# Nanobody variants against the ethyl tert-butyl ether degradation protein EthD

Target, EthD from Alphaproteobacteria: MGLYTYVAFICPTPGREEEFDHWYDTVHMPDVARMPGVVSARRFHIERIKTKDWEPPAWRSMAIYELETDDPEITLAAIREASGTDIMPLSDAMTKDGMLTIVGRPTASIG

Starting nanobody, numbered sequentially along the chain: DVQLQASGGGSVQAGGSLRLSCVASQNLSEFTLVGWYRQVPGSQRERVALIFIDKTSYAGSVEGRFTISRDNAKNSIYLQMNNLKPEDSAVYYCRAIGRRDYWGQGTQVTVSS

Folding the sequences together gives this model.
């Protein structure tokens, strides 16, 4: 059993940001949080992106899920199987173009 | 570890029915996502039906014909397959995802025209 952090950077469909925020906070994040291994969830409005020499996707939203699992691929498989089905319905207020997902294993901390 | 034992496959004529069973060796209630998949030789395994908590989902090709259910008291997952078609012929695998991700060994379904 180990701890992992799953991060998603997401682009709302342009012009539908309020619809995205409402749907994500009331439908999608709860659906993901119920997946095996997910112990907490937080969403952030991205205030600033800084890159050195490339143009990032218009990520306006970041979701962070803390996982407690023997293998984070178990959680990712469950999300993949459920996503876009009646189990985890998706909204047209979210675009998958430019979506970035990351899994990290915490190794150090301060504070 | 949990073992999943699938059974109930066999040969049937088109239009017929079969009921697949998958028995977990312990504690099926610990698996929030369970399902049935199928595979034709030379192809990727495809999702047929899922149960997540109180929700179900079906592949479009089987919706209205197949029904997935689970009985936690019997540690069992079922797939009722009605109005079978030759294209439903495949090896069917059950899967249970919770703290671990387990697959059954498969049961052959053959539908003749």
């Amino acid at each position: 059993m180990g701890l992992y952090t799953y991060v998603a950077f997401i682009c709302p469909t342009p012009g539908r940001e309020e619809e995205f925020d409402h749907w994500y906070d009331t439908v999608h994040m709860p659906d993901v949080a119920r997946m095996p291994g997910v112990v907490s969830a937080r969403r952030f409005h991205i205030e600033r992106i800084k890159t050195k020499d490339w143009e990032p996707p218009a990520w306006r939203s970041m979701a962070i899920y803390e996982l407690e699992t023997d293998d984070p691929e178990i959680t990712l498989a469950a999300i993949r199987e459920a996503s876009g089905t009646d189990i985890m319905p998706l909204s047209d207020a979210m675009t998958k173009d430019g979506m970035l997902t990351i899994v990290g294993r915490p190794t150090a901390s301060i504070g | 570890d949990v073992q999943l034992q699938a059974s109930g496959g066999g040969s049937v004529q088109a239009g017929g029915s079969l009921r697949l069973s998958c028995v977990a060796s312990q504690n099926l209630s610990e698996f929030t996502l369970v399902g049935w998949y199928r595979q034709v030789p030379g192809s990727q395994r495809e999702r047929v039906a899922l149960i997540f908590i109180d929700k179900t989902s079906y592949a479009g090709s089987v919706e209205g014909r197949f029904t997935i259910s689970r009985d936690n008291a019997k540690n069992s997952i079922y797939l009722q397959m009605n109005n079978l078609k030759p294209e439903d012929s495949a090896v069917y695998y059950c899967r249970a995802i919770g703290r671990r991700d387990y697959w059954g060994q498969g049961t052959q379904v053959t539908v003749s025209s």

All structures and binding outcomes here were predicted by computation, and none was measured.

## 1. F52->Y

In the starting design, our first template, F52 of CDR2 lay against the target's R34, M35 and I87. Computed binding went down with tyrosine. The variant could not be placed reliably, perhaps because the added hydroxyl was hard to accommodate among largely nonpolar contacts.

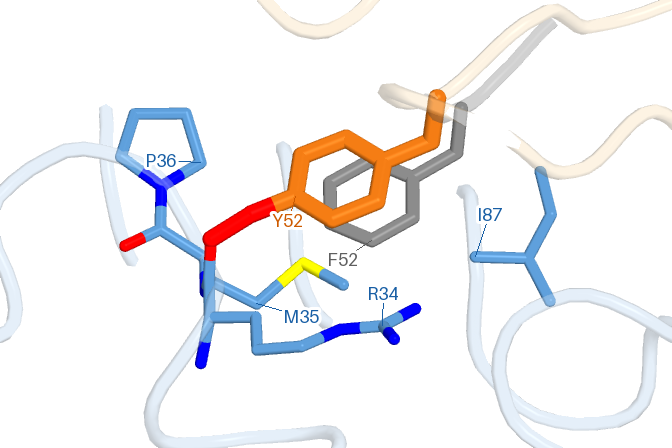
F52->Y near target R34, M35, P36 and I87, with the old side chain gray, the new one orange and target residues blue. These views use one predicted model apiece and draw its polar contacts as dashes; the description keeps to bonds found in a majority of the models.

## 2. R100->F

R100 in CDR3 formed a salt bridge with the target's D70. Phenylalanine was predicted to boost binding, and this variant became the template. F100 only grazed D70 and I74, while framework R47 gained packing against the target's E81. The salt bridge was evidently dispensable, though such light contacts did not explain the gain.

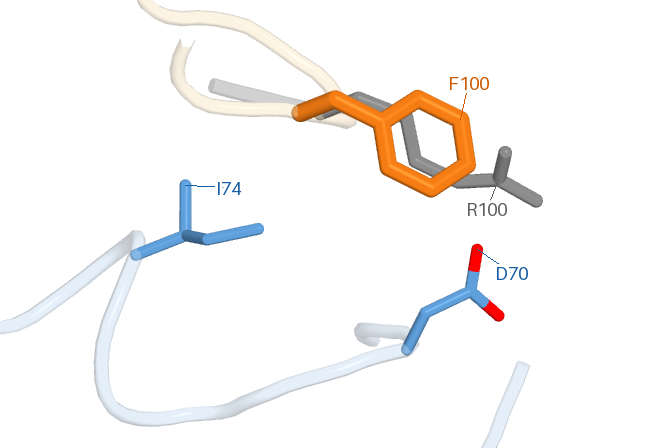
R100->F beside target D70 and I74.

## 3. S57->Q

S57 in CDR2 rested on I87, in a target loop. The mutation was computed to be unfavorable. Q57 touched T85 and hydrogen-bonded to the D86 backbone but left I87, so the longer side chain may have fitted the loop less well.

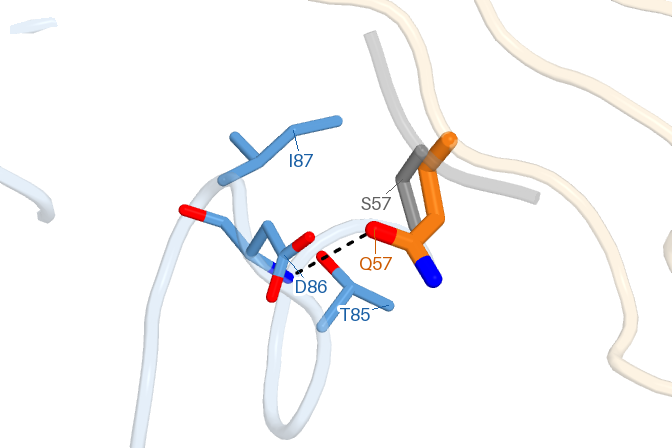
S57->Q with target T85, D86 and I87.

## 4. R95->K

R95 in CDR3 paired with E81 on a target helix. With lysine, predicted affinity was lower. K95 kept the salt bridge but sat near the target's positive R80, a likely source of repulsion. Although binder L33 and S57 gained contacts, R47, R99 and D101 lost packing against target E81, M1 and I74, respectively.

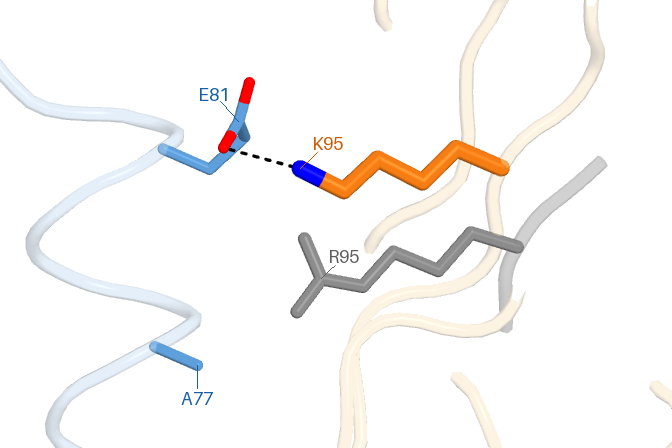
R95->K near target A77 and E81.

## 5. T32->M/I97->L

T32 in CDR1 brushed the target's P36, and I97 in CDR3 sat against its A78. Together the mutations were predicted to diminish binding. M32 settled onto P36 and L97 spread across I74, A77 and A78, while binder D101 lost I74. Broader hydrophobic contact was not enough, and neither mutation could be blamed individually.

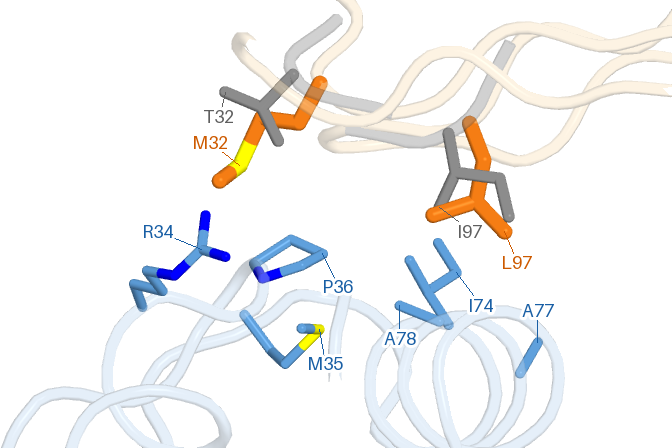
T32->M/I97->L with target P36, I74, A77 and A78.

## 6. L50->K

L50 in CDR2 lay between the target's E81 and I87. Computed binding fell sharply, and no dependable binding mode emerged. Lysine might in principle pair with E81, but the position probably needed leucine's branched, nonpolar shape against I87.

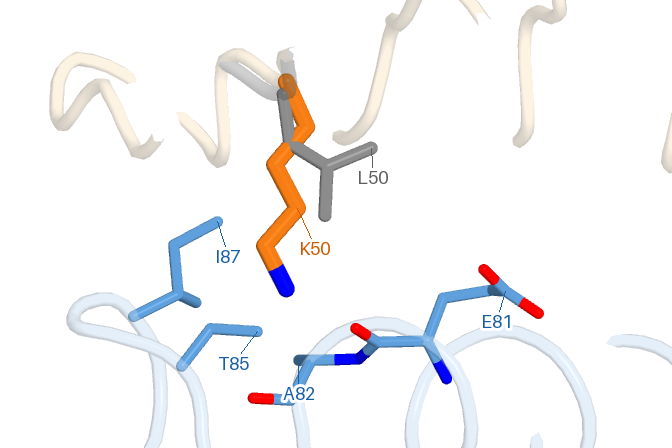
L50->K overlaid on the template's pose, with target E81, A82, T85 and I87.

## 7. I97->V

The binder's I97 covered A78 on the target helix. Trimming it to valine was computed to be strongly unfavorable, and the complex became uncertain. Alanine offers little side chain to meet a partner, so the reach of isoleucine's extra carbon may have been needed.

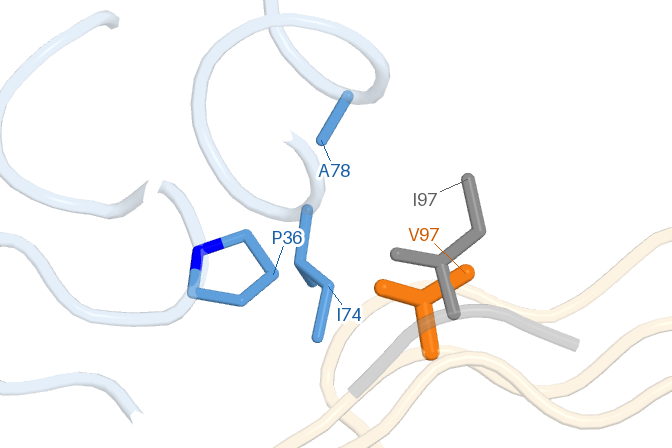
I97->V near target P36, I74 and A78.

## 8. L50->P/D54->P

In CDR2, L50 contacted the target's E81 and I87, and D54 made a salt bridge with its R34. Predicted affinity was lower for the pair. Neither proline held a lasting contact, and binder F52 left R34 and M35. Binder T32, I51 and I53 found new contacts with P36, E81 and I87, respectively, suggesting that the prolines had reshaped or repositioned CDR2.

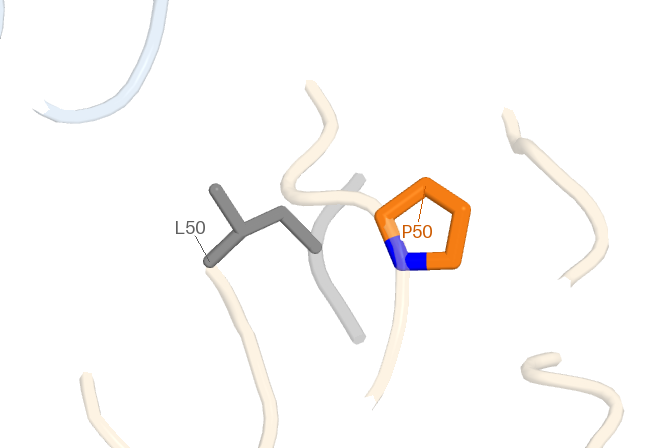
The L50->P site, with the earlier binder overlaid on the variant's pose and no target residue near enough to draw.

## 9. F52->L

The binder's F52 filled the space beside target R34, M35 and I87. Leucine left computed binding essentially unchanged, and the template was kept. L52 touched the same residues, which suggested that nonpolar bulk mattered here more than an aromatic ring.

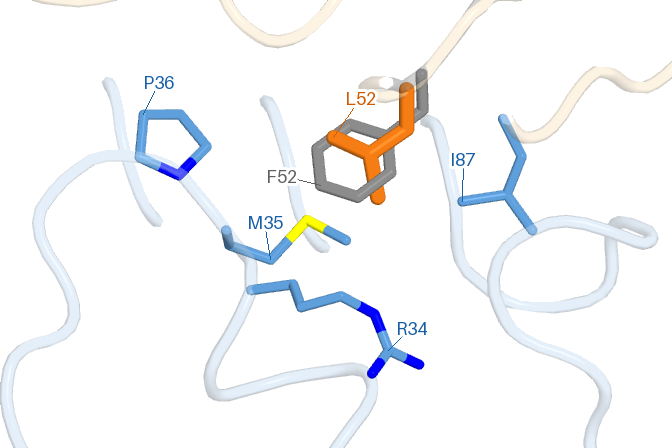
F52->L with target R34, M35, P36 and I87.

## 10. S57->D

The binder's S57 leaned on the target's I87. Computed binding went up with aspartate, making this the new template. D57 lay along T85, D86 and I87 and hydrogen-bonded to the D86 backbone, despite the like charge of D86 and the loss of binder R47's packing on E81. Glutamine had also bonded to that backbone, so the advantage may have come from the shorter side chain's closer fit.

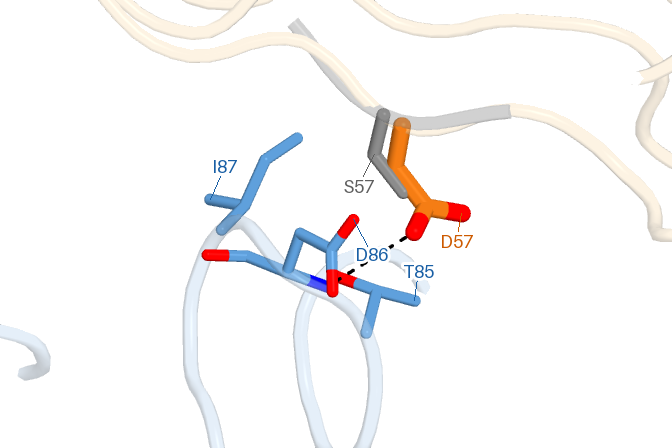
S57->D beside target T85, D86 and I87.

## 11. K55->N

K55 in CDR2 made a salt bridge with the target's D31 and touched I87, though it lay near the positive R34. Asparagine was predicted to diminish binding. N55 only skimmed R34 and I87, so the lost ion pair and packing apparently outweighed any relief from repulsion.

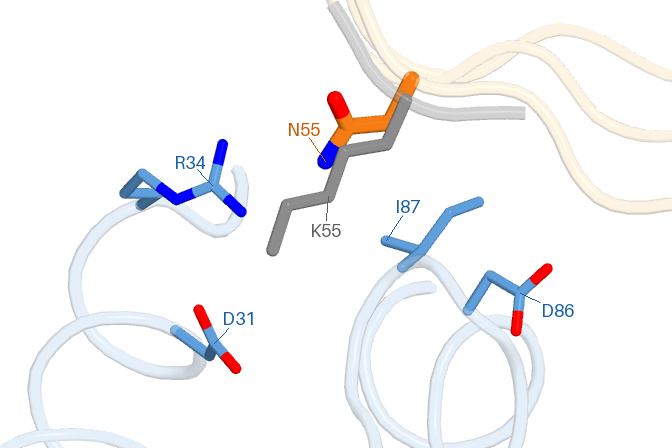
K55->N with target D31, R34, D86 and I87.

## 12. L50->P

The binder's L50, in contact with target E81 and I87, was this time mutated alone. Predicted affinity was far lower. P50 made no stable contact, binder K55 lost D31 and I87, and D57 lost T85, although T32 and F100 gained some packing. Proline lacks both leucine's reach and a backbone NH, and it probably disturbed the neighboring CDR2 residues.

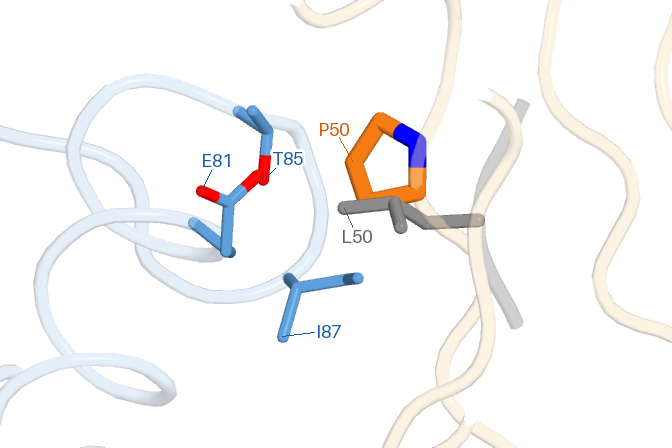
L50->P near target E81, T85 and I87.

## 13. I51->Y/F52->L

In CDR2, I51 scarcely reached the target's I87, while F52 met R34, M35 and I87. The combination was computed to be favorable and became the template. L52 preserved those contacts, whereas Y51 had no persistent partner on the target. Binder T32 gained P36, and D57 lost I87. Since F52->L alone had been neutral in an earlier template, Y51 may have helped indirectly, but it was never tested alone and the contacts gave no clear explanation.

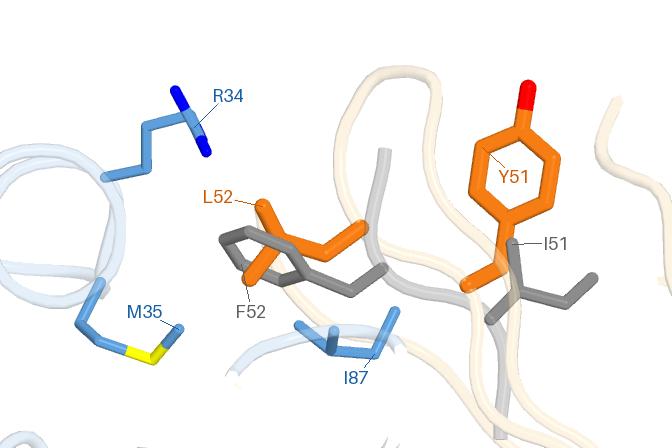
I51->Y/F52->L with target R34, M35 and I87.

## 14. T32->V/T56->L

T32 in CDR1 now rested on the target's P36, and T56 in CDR2 lightly touched its D86 and I87. Computed binding went down. V32 and L56 made much the same contacts as before, leaving the cause unclear. Both mutations removed a hydroxyl without gaining a new partner.

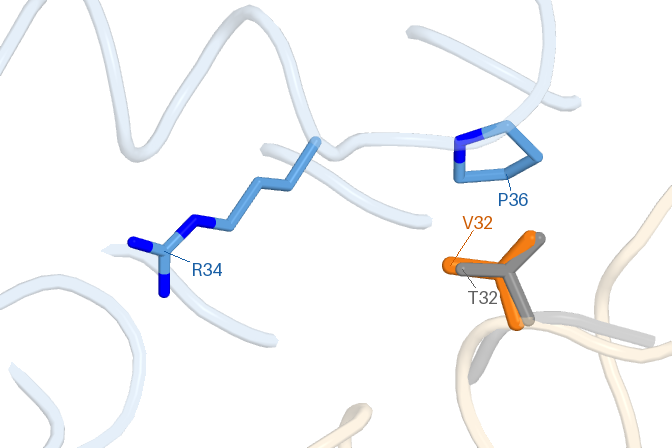
The T32->V site with target R34 and P36.

## 15. L52->G/D57->S

The binder's L52 sat against target R34, M35 and I87, while D57 touched T85 and D86 and bonded to the D86 backbone. This variant was computed to be unfavorable. G52 retained just a faint contact with I87, S57 touched only T85, and binder K55 lost its bridge to D31. Lost bulk and the lost hydrogen bond could both have contributed.

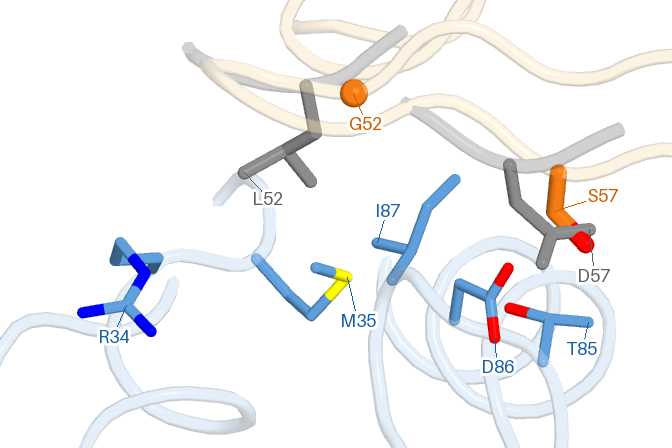
L52->G/D57->S with target R34, M35, T85, D86 and I87.

## 16. L52->D/D57->K

Again, binder L52 covered target R34, M35 and I87, and D57 held the loop at T85 and D86. The mutations were predicted to diminish binding severely, and no trustworthy placement was found. Although the new charges looked complementary to R34 and D86, aspartate may have been too polar for position 52 or lysine too long for 57.

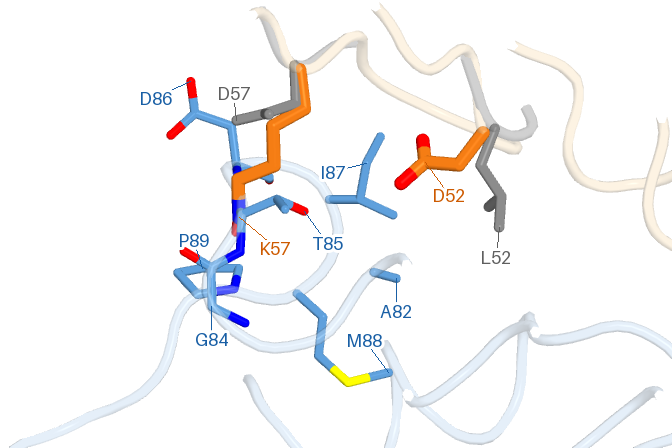
L52->D/D57->K overlaid on the template's pose, with target T85, D86, I87 and M88.

## The best design and what EthD favors

Variant 13 was the best overall, carrying I51->Y/F52->L/S57->D/R100->F. Its interface was modelled with confidence, and its predicted affinity was far higher than the starting nanobody's.

Final sequence: DVQLQASGGGSVQAGGSLRLSCVASQNLSEFTLVGWYRQVPGSQRERVALYLIDKTDYAGSVEGRFTISRDNAKNSIYLQMNNLKPEDSAVYYCRAIGRFDYWGQGTQVTVSS

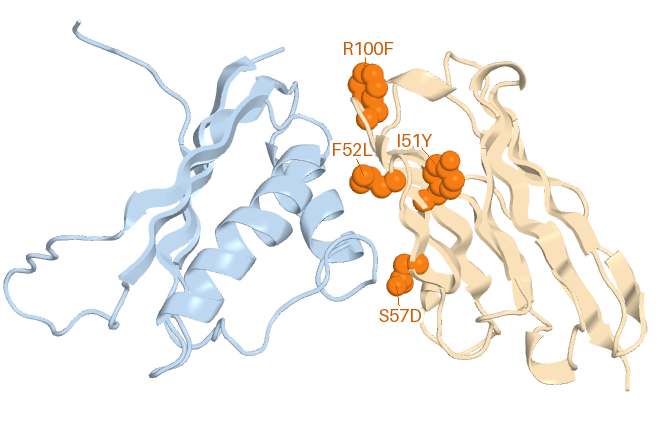
The final complex, with EthD pale blue, the nanobody pale orange and the mutated side chains as orange spheres.

On the target helix bearing A78 and E81, the predictions favored isoleucine at binder position 97 and arginine at 95. Binder L33 also covered A78, and Y37 and R47 bonded to E81, though these were never mutated.

Around the target's R34, M35 and I87, they favored nonpolar bulk: leucine at binder position 50, and leucine or phenylalanine at 52. Beside that patch, the preferred residues were lysine at 55, reaching target D31, and a short aspartate at 57, meeting the D86 backbone. Binder F100 and the Y51/L52 pair were also favored, for less evident reasons.

The predictions argued against lysine or proline at 50, tyrosine at 52, valine at 97, lysine at 95, asparagine at 55 and glutamine at 57. Throughout, side-chain shape and fit appeared to be a better guide than simply matching charges.